# Substitutions in a minibinder against YcgJ

The target is the putative methyltransferase YcgJ from Alphaproteobacteria.

Target sequence: MTADATFWDRIAVKYAARPIKDMTAYEKTMARTRAWLGAQDNVLELGCGSGSTALLLAPDLGKITATDISGGMIAIGKEKAAAQGASNIEFMQATTHDPRLLPESYDTVLAFNLLHLIEDLDQSLSRVHTLLRPGGLFISKTVCLGNALHFKAMVWVMQKFGRAPFVRFMDVPELEAALGSKGFEIVETGNYPAKPISRFIVARKI

Starting binder: DDDDEKLEKLEAFEIAYNIFAKYLKKEGYKDADDFENVSVENLYKFLELFEIFDEFNDFMFLLYDGFRAAIEEYKKLKK

A model of the two together, with the target as the first chain:
């Protein structure tokens, strides 16, 4: 188990029990995401956490596969799916590189609150590109703290005490350039919330 | 060794604390001058400032929870 997977497993129950603080931003994110999804879509969510978003979207889709590196998060998601009788959702403990995720198999890949936590971002974006069918969509929302030295220092201290995972500090131009460099064309953006910026991006595989 | 690790943790807090204090002065917080010296009391005051931000999200939750845990360990190291 990686150090980041161990970190997320340790806090999974507490994290899953936390109420959503900014429901307006969450609802806007979901509204804009749904606008791009089709009723028969085969969707992959990376970094699904405890699965609340995957379960919310599943009734509107053909199928959703929800992955996370934390076995603890996946266990919570499976329990919630069983309690709701959800049938078109699969939870899988996996990295973005897991060979069970087949090339050109997904109409849309989702990554909410994830990209800033991925150490091998370039390789992961290339992998997402491979997983999408031609013309498929990558929809993400990523916190962009830029060069916020005080947050960098805070995370650095927490990492010295084993209390934080890997965190990448990007501004919006850096995030968008990373997508563009990996064969994605950006077709919609938004900030949900605008401060601190969480950048919503709909990007098409080209 | 354990002594080197303890020193690294103590120094990390001192460095980060100075960055936090500079940030508060730059942003014009009313009580910024109260944060000139590192102390456990002042670290908890920083934590209280995080709690007043209405824009708290999943990432800010990680910062809040993780920083509280680190303060508790720092407190033990200072004994």
């Amino acid at each position: 188990m990686t150090a980041d997977a161990t970190f997320w497993d340790r806090i999974a129950v507490k994290y899953a029990a936390r109420p959503i603080k900014d429901m307006t931003a969450y609802e806007k994110t979901m509204a804009r995401t749904r606008a791009w999804l089709g009723a028969q879509d085969n969707v992959l969510e990376l970094g699904c956490g405890s699965g609340s978003t995957a379960l919310l979207l599943a009734p509107d889709l053909g199928k959703i596969t929800a992955t996370d590196i934390s076995g603890g998060m996946i266990a919570i998601g499976k329990e919630k799916a069983a309690a709701q009788g959800a049938s078109n959702i699969e939870f899988m403990q996996a990295t973005t590189h897991d060979p069970r995720l087949l090339p050109e198999s997904y109409d849309t890949v989702l990554a909410f609150n994830l990209l800033h936590l991925i150490e091998d971002l370039d390789q992961s974006l290339s992998r997402v590109h491979t997983l999408l069918r031609p013309g498929g969509l990558f929809i993400s929302k990523t916190v962009c703290l830029g060069n916020a030295l005080h947050f960098k220092a805070m995370v650095w201290v927490m990492q010295k005490f084993g209390r934080a995972p890997f965190v990448r500090f990007m501004d919006v131009p850096e995030l968008e350039a990373a997508l563009g460099s990996k064969g994605f064309e950006i077709v919609e953006t938004g900030n949900y919330p605008a401060k601190p910026i969480s950048r919503f991006i709909v990007a098409r595989k080209i | 060794d354990d002594d080197d690790e303890k020193l690294e943790k103590l120094e990390a807090f001192e460095i980060a604390y100075n960055i936090f204090a500079k940030y508060l002065k730059k942003e014009g917080y009313k009580d910024a001058d109260d944060f000139e010296n590192v102390s456990v009391e002042n670290l908890y005051k920083f934590l209280e400032l995080f709690e007043i931000f209405d824009e708290f999200n999943d990432f800010m939750f990680l910062l809040y929870d993780g920083f509280r845990a680190a303060i508790e360990e720092y407190k033990k190291l200072k004994k």

Every structure and every effect on binding described here is computed rather than measured.

## 1. A12->F + F50->W + F56->D

In the starting binder, the first parent, A12 touches target W156, F50 touches target M154, and loop residue F56 has no steady partner. Predicted affinity is far lower. The candidate cannot be placed reliably on the target, so crowding by the larger helix side chains is only a guess.

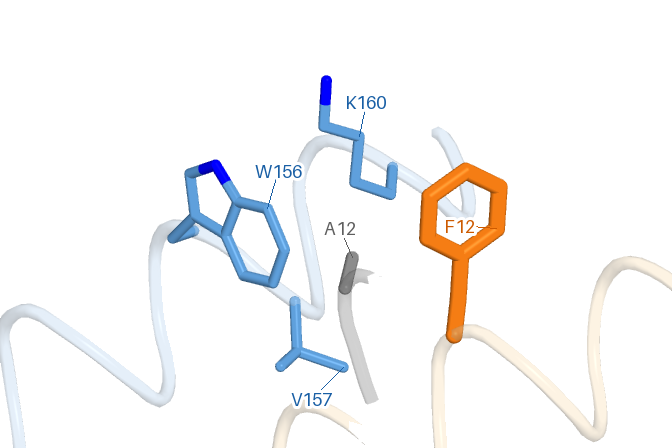
A12->F beside target W156, V157 and K160, with the old side chain gray, the new one orange and target residues blue. Here and below, any dashes link polar atoms that lie close in one sampled model; the discussion ignores those that don't recur across predictions.

## 2. F20->M

F20, in the binder's first helix, lies against target H150 and M154. The candidate comes out far ahead in the prediction and becomes the parent. Methionine keeps both partners, while binder F50 reaches H150, F67 reaches V157, and E73 forms a salt bridge with target R163. A flexible chain may let the helices settle better than a rigid ring does.

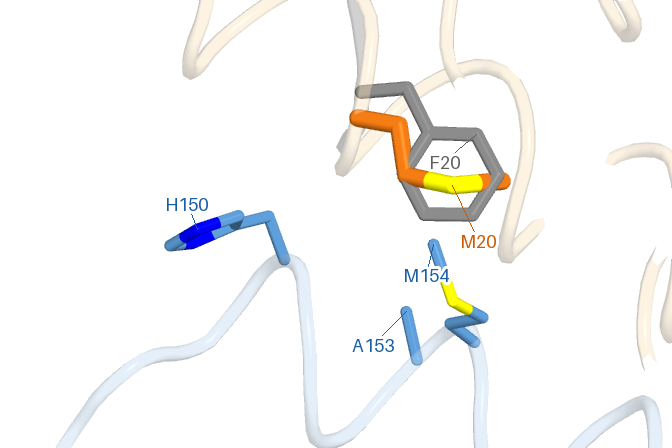
F20->M beside target H150, A153 and M154.

## 3. I19->P + D54->F + F56->G

Binder I19 touches target L149 and A153, D54 meets F151, and F56 rests on K21. This candidate is expected to be a stronger binder, and all three substitutions are carried forward. F54 contacts target L145, F151 and P196, plausibly suiting that nonpolar patch better than a carboxylate. P19 keeps A153 and G56 only grazes the target, but the individual contributions are not separated here.

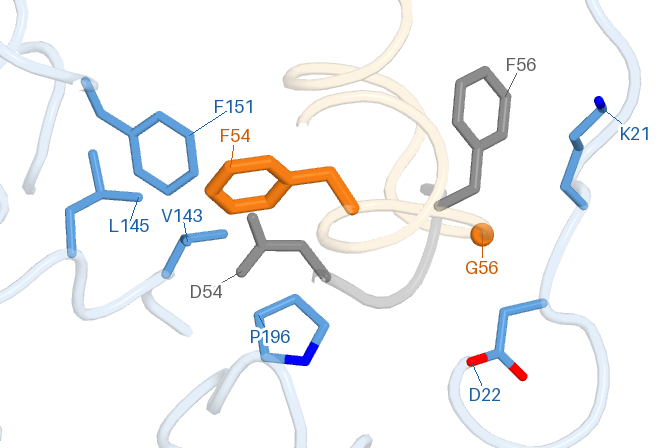
D54->F + F56->G near target K21, D22, L145, F151 and P196, with the old binder laid onto the new pose.

## 4. F13->M + F46->L + G66->Q

Binder F13 covers target V157 and F161, F46 meets H150, F151 and M154, and G66 skims M158 and R163. The candidate falls far behind in the prediction. No dependable complex emerges, which leaves the cause open.

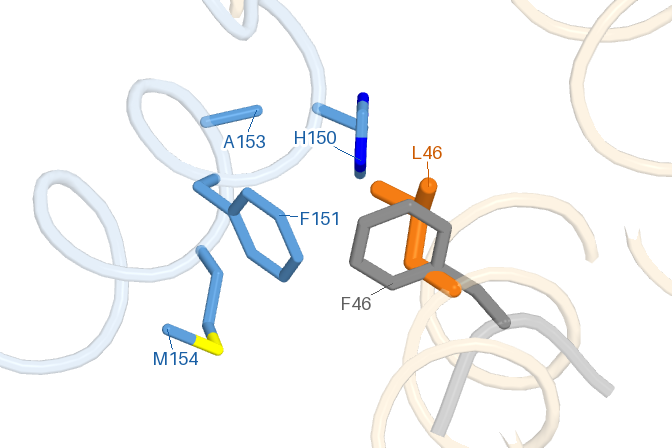
F46->L beside target H150, F151 and M154.

## 5. E8->D + A16->M + D65->V

Binder E8 and D65 form salt bridges with target K160 and K14, while A16 sits against A153 and W156. The substitutions make predicted affinity much lower. Both bridges disappear, and M16 trades target W156 for V157. Lost charge pairing and added bulk could each contribute.

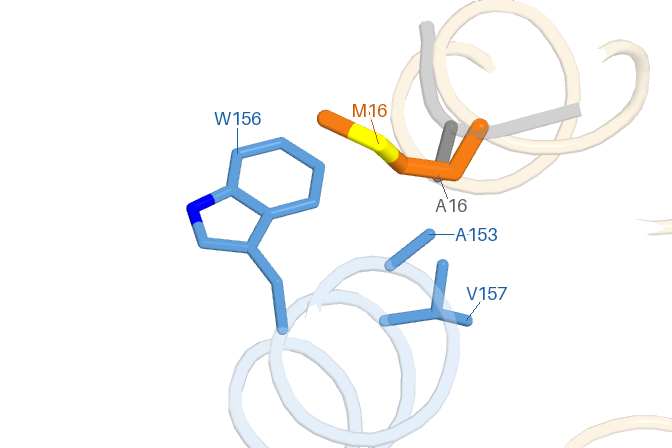
A16->M beside target A153, W156 and V157.

## 6. F13->W + M20->V + Y23->L

Along the binder's first helix, F13 touches target V157 and F161, M20 touches M154, and Y23 touches H150. A much weaker binder is expected. W13 and L23 keep their partners, but V20 loses M154, and binder F46 loses H150 and F151. Short, branched valine may support this cluster poorly, though it is not tested alone.

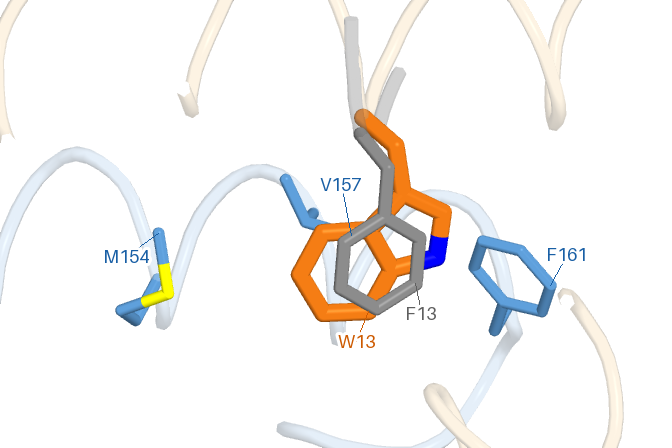
F13->W beside target M154, V157 and F161.

## 7. D58->L + F61->Y + A69->R

Binder D58 forms a salt bridge with target R18 and a hydrogen bond to the K21 backbone; F61 leans on R18, and A69 on R163. The candidate comes out far behind in the prediction. Y61 keeps its partner, but L58 exchanges the polar bonds for contact with target Y15. R69 brings positive charge near target K14 and R163, so repulsion probably adds to the cost.

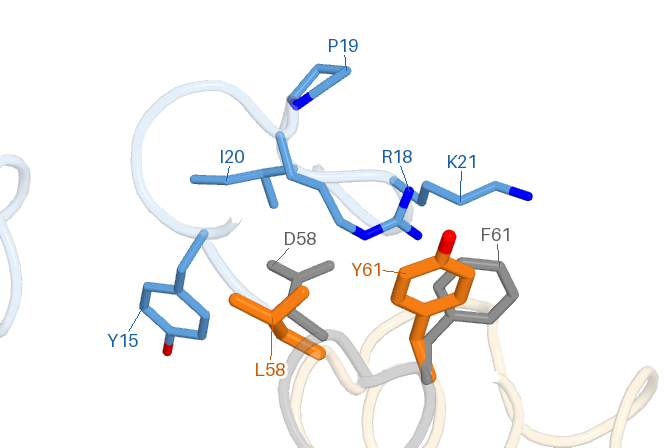
D58->L + F61->Y beside target Y15, R18 and K21.

## 8. G56->F

G56, in the binder's loop, only brushes target K21 and D22. With phenylalanine restored, predicted affinity is lower. The ring gains no firm contact, while binder F46 loses F151 and F54 loses L145. This isolates a benefit of glycine, perhaps a loop shape that positions the neighbouring helix well.

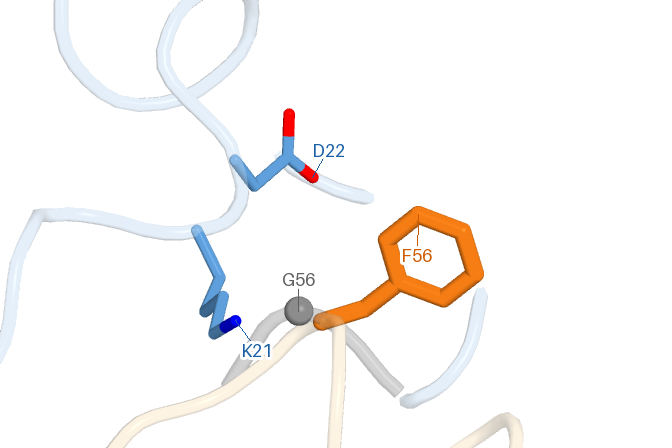
G56->F beside target K21 and D22.

## 9. F53->Y + F59->T + A70->W

Binder F53 contacts target F151 and P196, F59 nestles among W8, H116, L117 and P165, and A70 faces F161. The candidate is expected to be a far weaker binder. Its placement is uncertain; threonine might underfill its site, or tryptophan might crowd target F161.

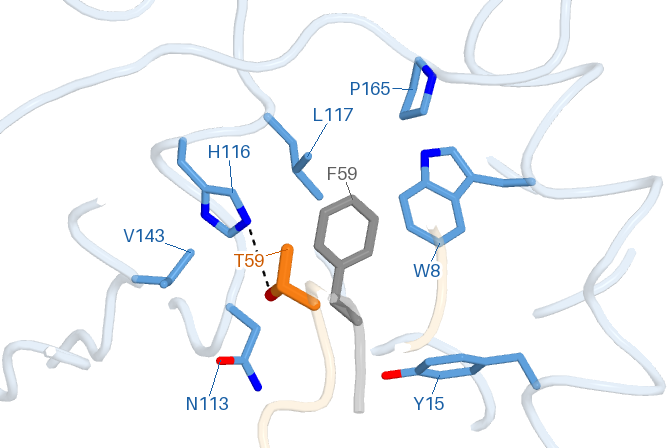
F59->T among target W8, H116, L117 and P165.

## 10. E8->I + A12->G + A16->I

Binder E8 pairs with target K160, A12 touches W156 and K160, and A16 touches A153 and W156. Predicted affinity is much lower. I8 cannot form the salt bridge, G12 hardly reaches the target, and I16 exchanges W156 for V157. Binder M20 also loses M154, suggesting a displaced first helix.

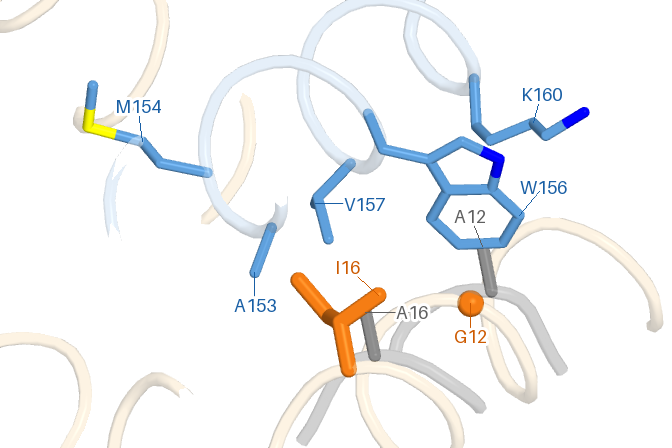
A16->I + A12->G beside target A153, W156, V157 and K160.

## 11. F13->V + F59->Y + D65->W

Binder F13 rests on target V157 and F161, F59 meets W8, H116, L117 and P165, and D65 pairs with K14. The prediction puts this candidate far behind. V13 retains only F161, Y59 gives up W8 and P165 for V143, and W65 has no steady partner. Reduced packing and the missing salt bridge are both plausible causes.

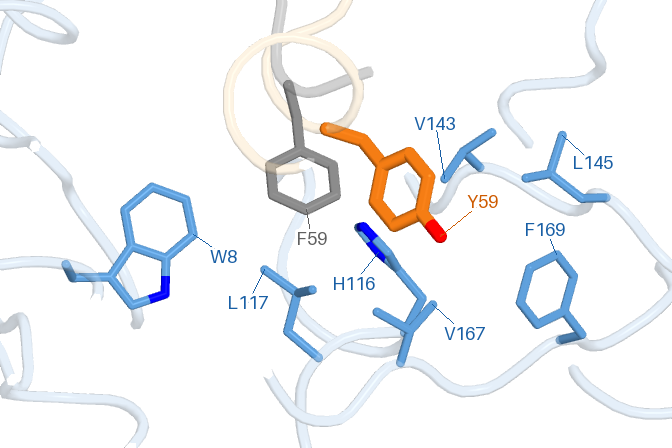
F59->Y among target W8, H116, L117 and V143.

## 12. A16->L

The methyl group of binder A16 faces target A153 and W156. Leucine is expected to make a much weaker binder. It touches target A153, M154 and V157, while binder F46 and F53 lose F151 and F50 loses M154. Extra bulk here seems to disturb the second helix's packing, consistent with the candidates carrying methionine or isoleucine at this position.

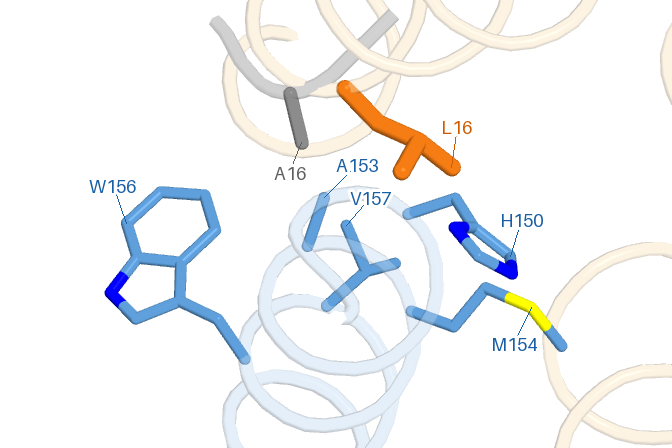
A16->L beside target A153, M154, W156 and V157.

## 13. F67->H

F67, in the binder's third helix, lies against target M154 and M158. This single substitution leaves predicted affinity far lower. There is no trustworthy bound arrangement to inspect, but a smaller, more polar ring probably suits the methionines poorly.

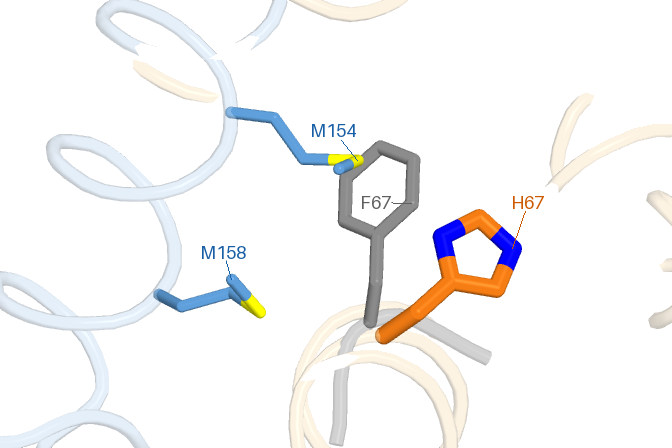
F67->H beside target M154 and M158.

## 14. F13->L + F50->I + Y74->R

Binder F13 contacts target V157 and F161, F50 contacts F151 and M154, and Y74 grazes F161. The candidate lands far behind in the prediction. Its position on the target is unresolved, so the loss cannot be traced to any one of the removed rings.

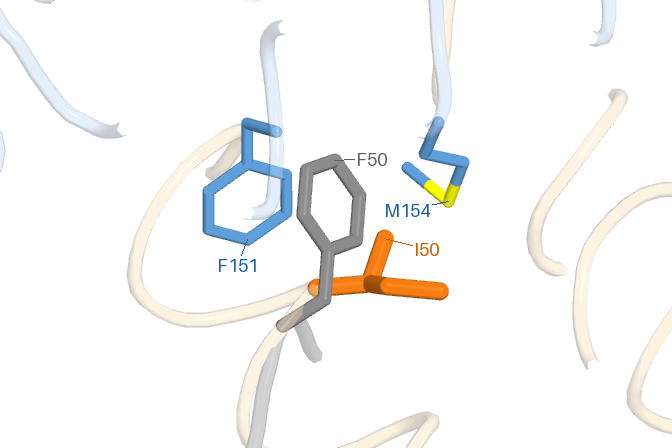
F50->I beside target F151 and M154.

## 15. F54->Y + F59->K + F67->M

Binder F54 covers target L145, F151 and P196, F59 meets W8, H116, L117 and P165, and F67 meets M154 and M158. Predicted affinity is lower. Y54 and M67 keep their partners, while K59 runs along target W8, Y15, N113 and L117 and hydrogen-bonds to the G47 backbone. That bond may not repay the cost of taking a charge out of water, though the other substitutions could also matter.

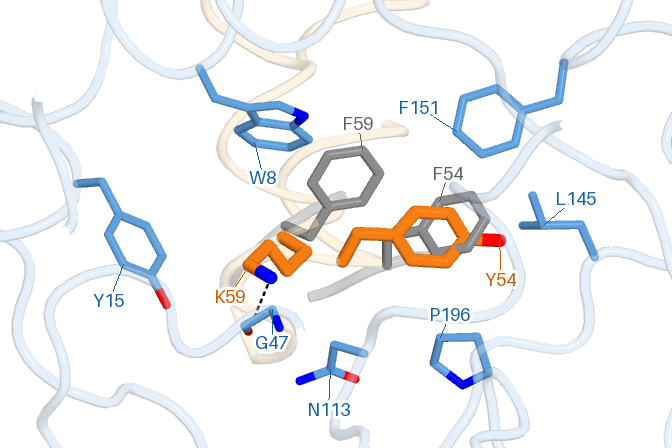
F59->K + F54->Y near target W8, G47, N113, L145 and F151.

## 16. F13->M + F61->W + L62->F

Binder F13 touches target V157 and F161, F61 touches R18, and L62 touches F7, W8, I11 and Y15. The candidate comes out ahead in the prediction and becomes the parent. M13 keeps both partners, W61 spreads over target K14, Y15 and R18, and F62 meets F7, W8 and P165. Broader aromatic packing is a likely reason, although no substitution is isolated. M13 also appeared in candidate 4, which shifts suspicion there toward L46 or Q66.

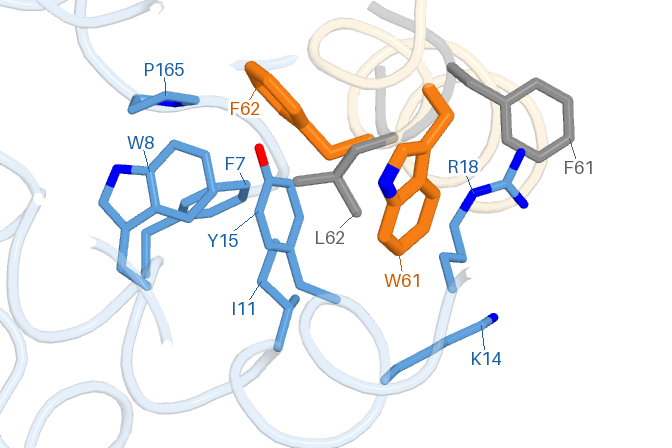
L62->F + F61->W beside target F7, W8, K14, Y15, R18 and P165.

## 17. F62->Y + L63->D + Y74->N

In the binder's third helix, F62 contacts target F7, W8 and P165, L63 contacts M154, V155 and M158, and Y74 contacts F161. A far weaker binder is expected. No reliable complex shows why, but placing aspartate against a nonpolar patch is a reasonable suspect.

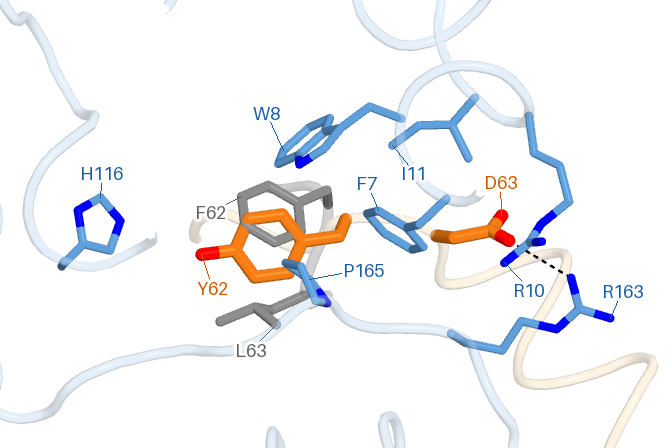
F62->Y + L63->D near target F7, W8, R163 and P165.

## The final design and what the target favors

Candidate 16 is the best overall, with predicted affinity far higher than the starting binder's and a confidently modelled interface. It carries F13->M + I19->P + F20->M + D54->F + F56->G + F61->W + L62->F.

Final binder: DDDDEKLEKLEAMEIAYNPMAKYLKKEGYKDADDFENVSVENLYKFLELFEIFFEGNDFMWFLYDGFRAAIEEYKKLKK

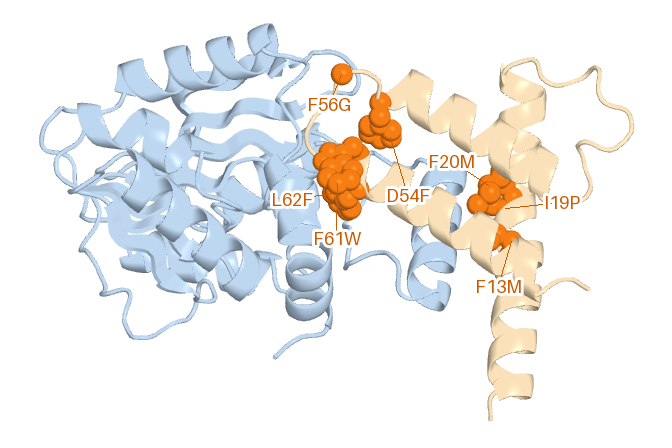
The final complex, with the target pale blue, the binder pale orange and side chains that differ from the start as orange spheres.

The predictions favor close, nonpolar coverage of the target helix from L149 to F161. Binder F46, F50, F53, F54, L63 and F67 supply much of it, with flexible methionine at position 20, methionine accepted at 13, and small alanines at 12, 16 and 70. Single substitutions support A16, M20, F67 and the loop's G56 directly; the other preferences are inferred from combinations.

Toward the target's N-terminal region, the predictions favor aromatic residues at binder positions 59, 61 and 62. Acidic E8, D65 and E73 complement target K160, K14 and R163, while binder D58 hydrogen-bonds to the target backbone. They argue against bulk at binder position 16, polar residues facing target M154 and M158, removal of the salt bridges, and positive charge near target K14 and R163.